The target is a thioredoxin-like fold protein from a Candidatus Verstraetearchaeota archaeon. Its site is mostly helical, mixing aromatic and aliphatic side chains with several acidic ones, and is bordered by loops and strands. The binder is an 86-residue helical miniprotein. All structures and binding changes described here are computed, and none has been measured.

Target sequence: MSGNVKKVLIEVLGYPEDYACLTAYMWINEIKELLESDFNVEVETRFKDIREFKELSEAPAILVNGHVVMKGLPSEAGYYYEVIYGFLKKSLSTS

Starting binder sequence: DLSSEEVLELLVKQMASSSPEEFVKKFKKLIKQAEKEAEKLKKRVKKDGPNSKRYKRLIKIVKKMLKKLGKLFEEVLEEIEEEAAQ

Predicted complex (target, then binder):
Amino acid sequence: MSGNVKKVLIEVLGYPEDYACLTAYMWINEIKELLESDFNVEVETRFKDIREFKELSEAPAILVNGHVVMKGLPSEAGYYYEVIYGFLKKSLSTS
Amino acid sequence: DLSSEEVLELLVKQMASSSPEEFVKKFKKLIKQAEKEAEKLKKRVKKDGPNSKRYKRLIKIVKKMLKKLGKLFEEVLEEIEEEAAQ
Repeated sequence: MSGNVKKVLIEVLGYPEDYACLTAYMWINEIKELLESDFNVEVETRFKDIREFKELSEAPAILVNGHVVMKGLPSEAGYYYEVIYGFLKKSLSTS
Repeated sequence: DLSSEEVLELLVKQMASSSPEEFVKKFKKLIKQAEKEAEKLKKRVKKDGPNSKRYKRLIKIVKKMLKKLGKLFEEVLEEIEEEAAQ
């Protein structure tokens, strides 16, 4: 069926009052179209308050399909893209 | 899921929670960081040669965001000036 594109969820966990965490979310949202094109997937992005996650204290934290792929800075679009690209290349190529 | 503009509005709203002076300072810092990243990516494309198609696409994304941030910064400055005049 024409609506069966795989979906990828990218969550940015951070403090809502910290502009560095929101900047991370900004870059994640900007690069998602590159990732969609690279892997032929639909990417959904969400921001969540890291205080709701007791096991994580280092912000921002980036989760892809529930897996932590990155914690802390730098807030660079290129770094985020490389880390997420590497994770998706590995995880989507295994069946 | 939020659009690029909606995410920018969240970021601006958070920055605007402080004084106008602090807001301008934070906004300028964000623009400067994005400019530095664009320069780092240009050097990387040059170093990696024509096979760096992914980095060229990434530069476009960063430059597009710089244009949006510049326009938004000008709009916010106009709003600050209008409020100060009243």

The binder's first helix lies against target Y19, L22, Y25 and M26. Its second runs past target T23 and W27 to E76, and its third meets target E30, L34, D38, Y81 and E82. Every mutation is in the binder, and each variant is compared with the working design, the best so far.

The first variant combines L11I in helix 1 with L30N in helix 2, and predicted affinity declines steeply. L11 packed against target Y19 and L22, and L30 against target T23; the variant has no reliable bound position. Isoleucine branches closer to the backbone and asparagine is polar, so either could spoil a close nonpolar fit.

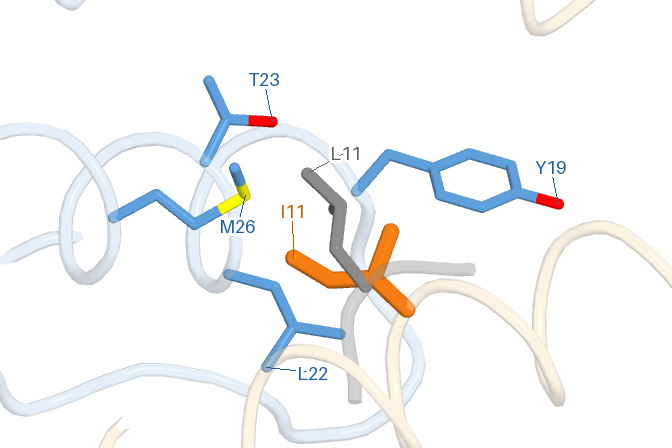
L11I near target Y19, L22, T23 and M26, with the old side chain gray, the new one orange and target residues blue. Dashes in these pictures mark polar contacts in a single prediction; the text goes by what most predictions agree on, which may be fewer bonds.

I61E with K68Y, both in helix 3, seems to hurt modelled binding badly. I61 rested on target E30 and L34, while K68 formed a salt bridge with E30. The glutamate still touches L34 but brings a negative charge beside E30, and the tyrosine finds no lasting partner. Exchanging attraction for repulsion probably explains the loss.

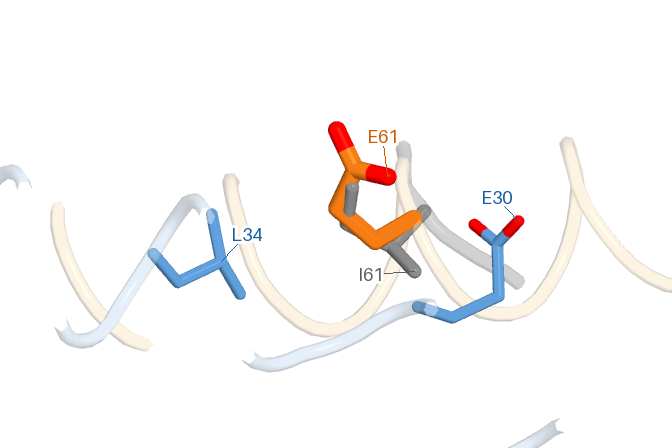
I61E beside target E30 and L34.

D1S in the N-terminal loop, with L30Y, is predicted to be strongly destabilizing for binding. Serine only grazes the target, giving up the aspartate's salt bridge to target K32 and hydrogen bond to T45. Tyrosine keeps the contact with target T23, but binder A34 leaves target W27, perhaps displaced by the nearby ring's bulk.

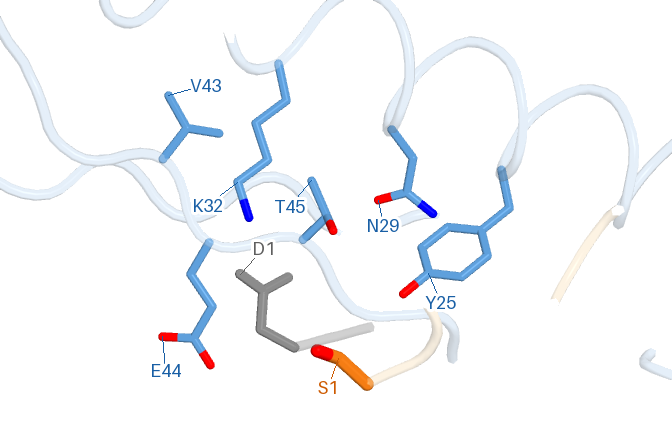
D1S with target Y25, K32, E44 and T45.

L11A with Y55F, in helix 3, brings a large decline in computed affinity. Alanine still reaches target Y19 and L22, though with much less surface to bury. Phenylalanine lacks the hydroxyl that bonded to target E82 and scarcely meets that residue. Binder A34 and V62 also lose target W27, suggesting a wider loosening.

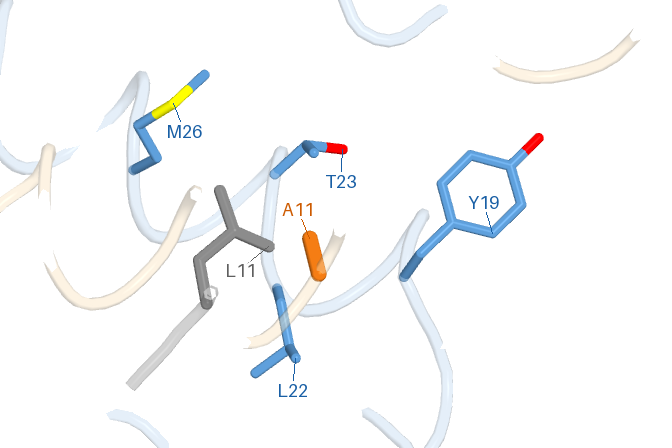
L11A among target Y19, L22, T23 and M26.

L2M in the N-terminal loop, with R54K in helix 3, seems to help binding in the prediction. Methionine only brushes target Y25, where leucine packed, and N29. Lysine retains the arginine's salt bridge to target E82 and its contact with Y81, but loses Y85. Binder L10 newly packs on target L22, though the contacts give no clear reason for the gain. Both mutations enter the working design.

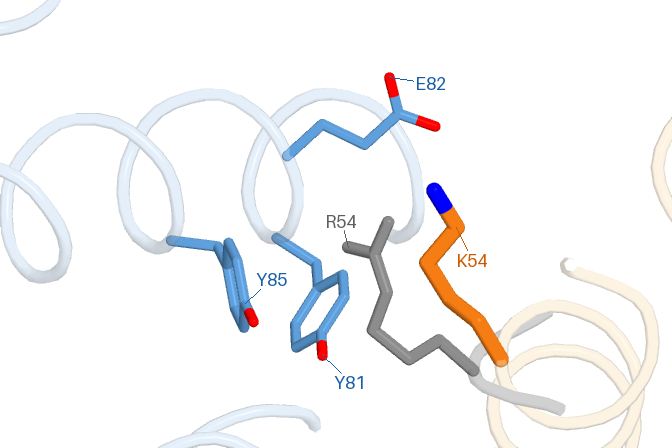
R54K beside target Y81, E82 and Y85.

K26N in helix 2, with M65A in helix 3, is computed to destabilize binding severely. No dependable pose remains. The lysine lay against target Y19, and the methionine spanned target M26, W27 and E30. Both replacements are shorter and probably cannot cover those surfaces.

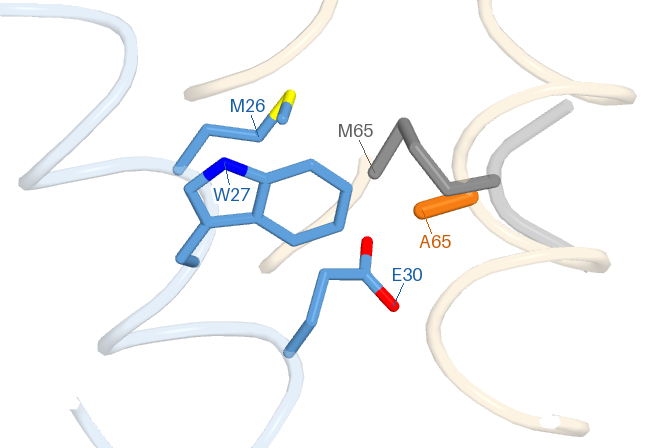
M65A with target M26, W27 and E30.

With L10V and L11D, neighbors in helix 1, expected affinity falls far below the working design's. Both leucines packed on target L22, and L11 on Y19 too, whereas the variant cannot be placed with confidence. Valine has less reach, and burying aspartate against nonpolar groups would carry a heavy cost in lost hydration.

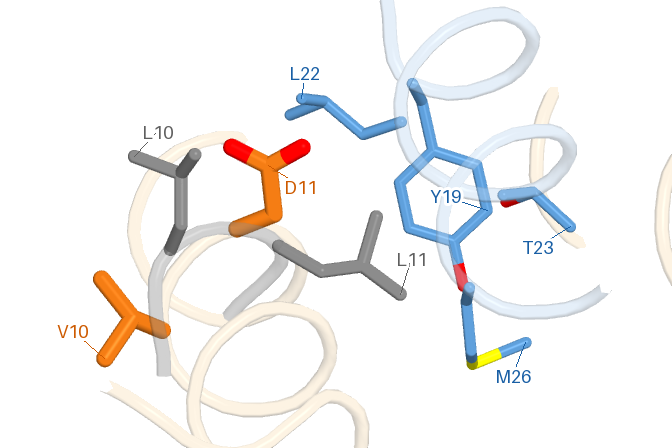
L11D and L10V near target Y19, L22, T23 and M26.

R57Y with L58W, in helix 3, appears very harmful to predicted binding. Tyrosine keeps contact with target L34 and hydrogen-bonds to S37, but forfeits the arginine's salt bridge to D38 and bond to the L34 backbone. Leucine sat among target L34, G78 and Y81; tryptophan makes no persistent contact. The binder shifts, as might happen if the ring were too large for that space.

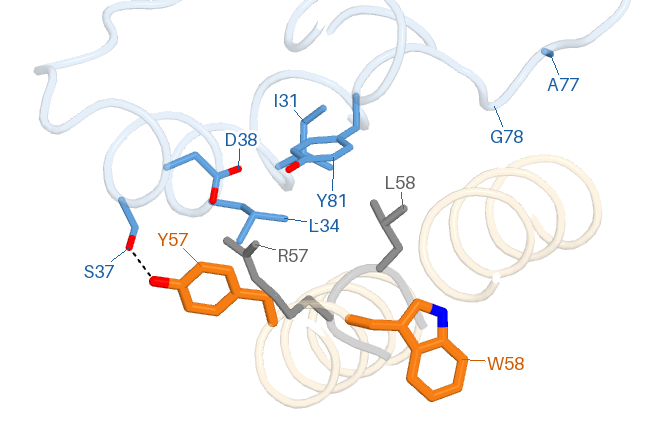
R57Y and L58W with target L34, S37, D38, G78 and Y81.

L8V in helix 1, with E78A in helix 3, is modelled as destabilizing for binding. The shorter valine loses the leucine's contact with target M26, and binder V7 loses M26 as well. Binder position 78 has no regular target contact in either form, making position 8 the likelier cause, although an effect on the binder's fold is possible.

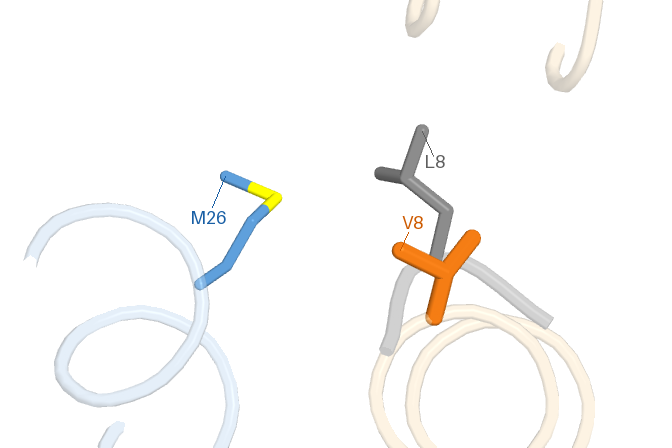
L8V beside target M26.

A34L in helix 2, with M65K, sharply lowers predicted affinity. Leucine touches target W27 as alanine did. Lysine preserves the methionine's contacts with target M26, W27 and E30, and adds a salt bridge to E30, while binder Q14 loses target E17 and L22. The local contacts do not explain the decline, though crowding or a partly buried charge might.

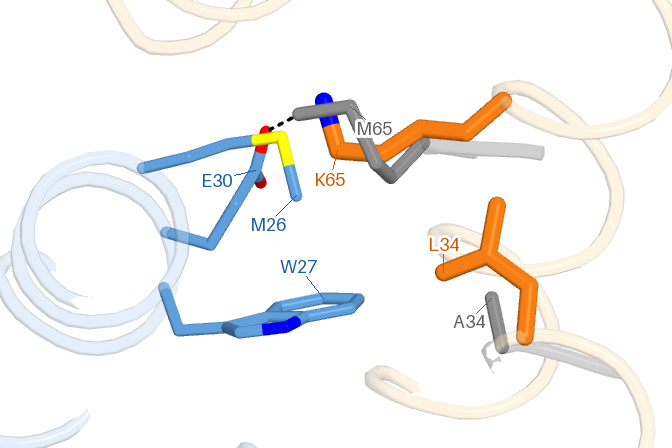
M65K and A34L with target M26, W27 and E30.

L11R with A34K seems, by computation, to hurt binding greatly. The model finds no convincing complex. Long, charged side chains replace the leucine against target Y19 and L22 and the alanine against target W27, positions that probably offer little room or solvation for them.

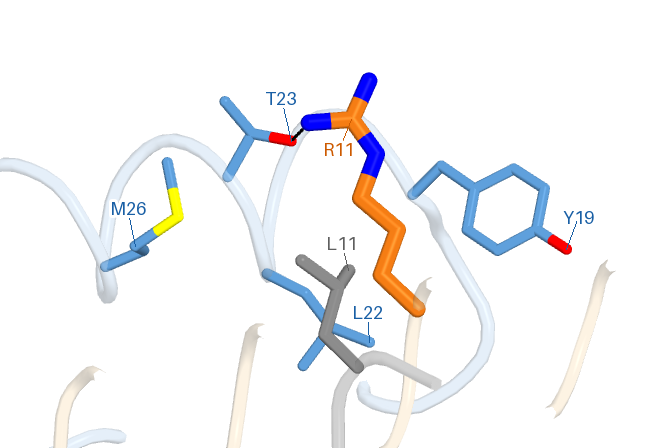
L11R near target Y19, L22, T23 and M26.

K26D with M65L is predicted to be highly destabilizing for binding. The pose again becomes uncertain. Aspartate lacks the long chain that lysine laid on target Y19. Leucine is nonpolar, but may not follow target M26, W27 and E30 as flexible methionine does. Either change could account for the result.

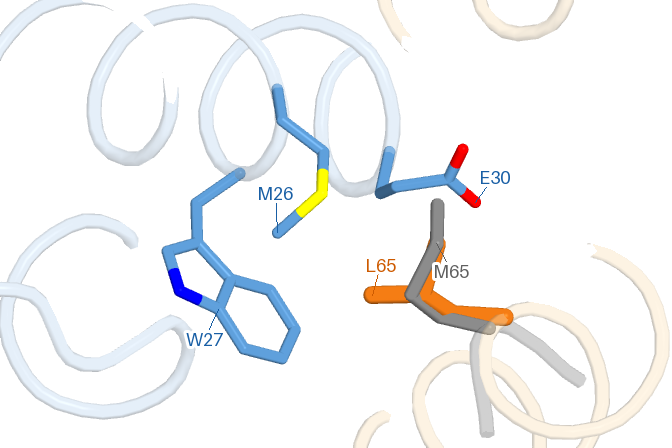
M65L with target M26, W27 and E30.

K26Y with R57N gives a decline in modelled affinity. Tyrosine maintains the packing on target Y19 and adds a hydrogen bond to T23. Asparagine still touches target L34, but loses the bond to its backbone and the salt bridge to D38. Those losses plausibly outweigh anything the tyrosine offers.

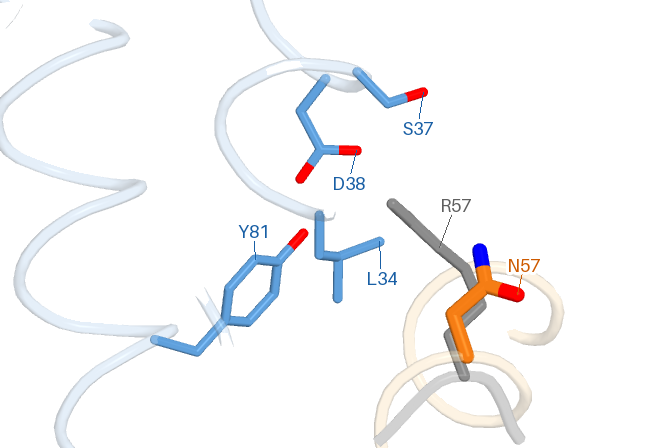
R57N beside target L34, S37, D38 and Y81.

Q14D in helix 1, with L58Q, looks detrimental to computed binding. Q14 bonded to the backbone of target E17 and packed on E17 and L22; aspartate, shorter and acidic, merely skims Y19. Glutamine at 58 gives up the leucine's hold on target L34, G78 and Y81. The binder moves, probably because it loses support in separate helices.

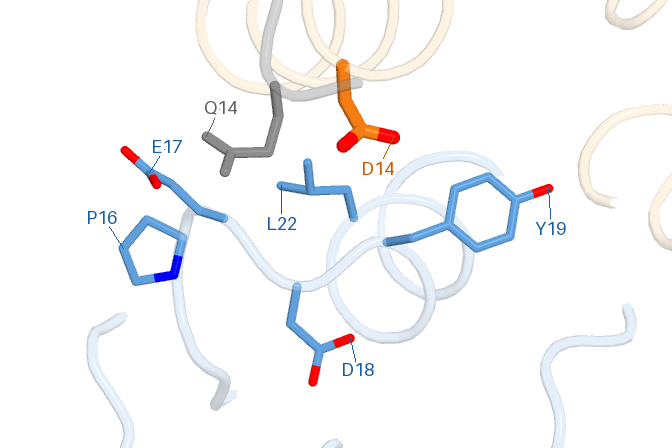
Q14D with target P16, E17, D18, Y19 and L22.

L11T with Q14K is expected to destabilize binding markedly. Threonine touches target E17 and L22 but no longer Y19. Lysine loses the glutamine's contacts and forms no steady replacement, although E17 carries the opposite charge. Binder V7 and L10 also lose target M26 and L22, respectively, suggesting that helix 1 sits less well.

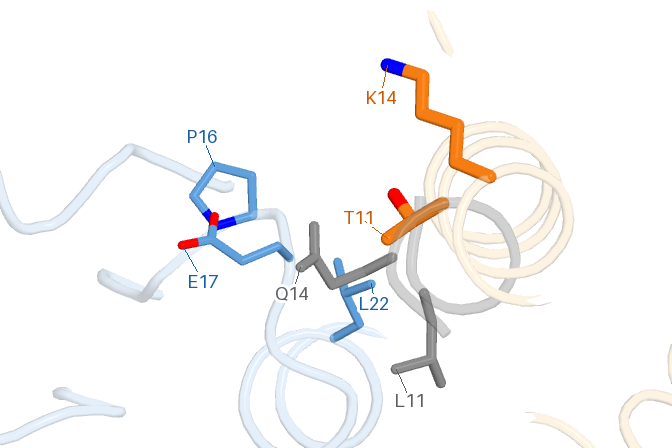
L11T and Q14K near target P16, E17 and L22, with the old binder laid onto the new pose.

D1Y with K26R improves predicted affinity over the working design. By this stage D1 only grazed target T45, and tyrosine likewise makes light contact, with Y25, K32 and T45. Arginine lies on target Y19 as lysine did. Binder M2 now packs on target Y25 and F47 and forms a backbone hydrogen bond to Y25, while Q14 loses its bond to target E17. A better-seated N-terminus may explain the gain, though neither mutation can be credited alone. Both are kept.

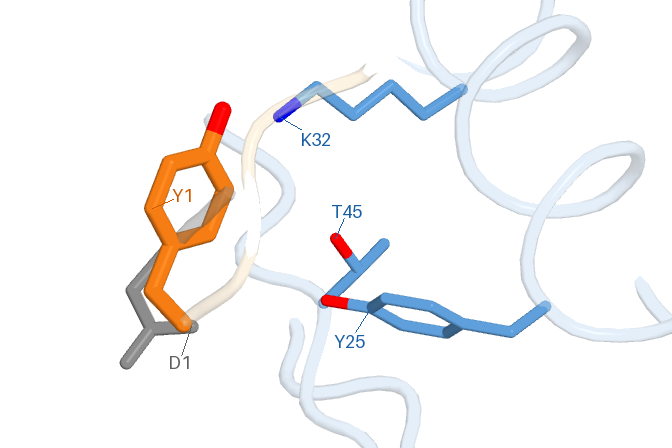
D1Y beside target Y25, K32 and T45.

The best design overall carries D1Y, L2M, K26R and R54K. Its interface is modelled with confidence, and its predicted binding is far better than that of the start.

Final binder sequence: YMSSEEVLELLVKQMASSSPEEFVKRFKKLIKQAEKEAEKLKKRVKKDGPNSKKYKRLIKIVKKMLKKLGKLFEEVLEEIEEEAAQ

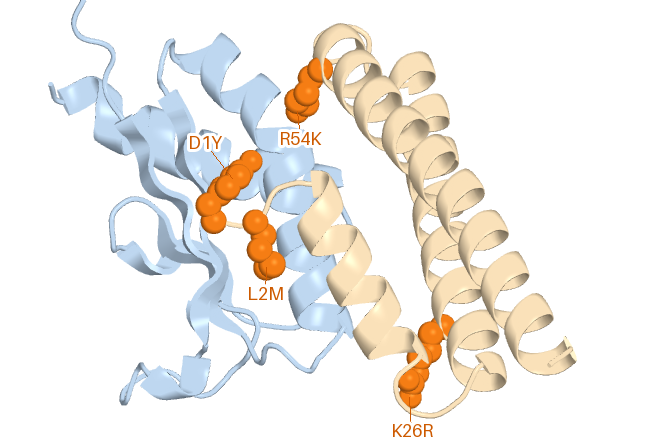
The whole final complex, with the target pale blue, the binder pale orange and side chains that differ from the start as orange spheres.

Because mutations came in pairs, preferences at single positions remain inferences. The predictions favor a nonpolar center: binder L8, L10, L11 and M15 over target Y19, L22 and M26, with small A34, V62 and flexible M65 against target W27. Leucine also suits binder position 58, beside target G78 and Y81, and methionine at position 2 can lie on target Y25 and F47. Position 26 appears to need a long side chain to cover target Y19, and position 14 a neutral glutamine near target E17.

Around this center, the predictions favor positive charges facing the target's acids: binder K68 to E30, R57 to D38, K54 to E82 and K40 to E76. They disfavor an acid beside target E30, charges within the nonpolar center, shortened packing residues, and a bulky or polar residue at binder position 58. Even modest substitutions deserve caution at binder positions 11 and 65, where every variant tried is predicted to bind far less well.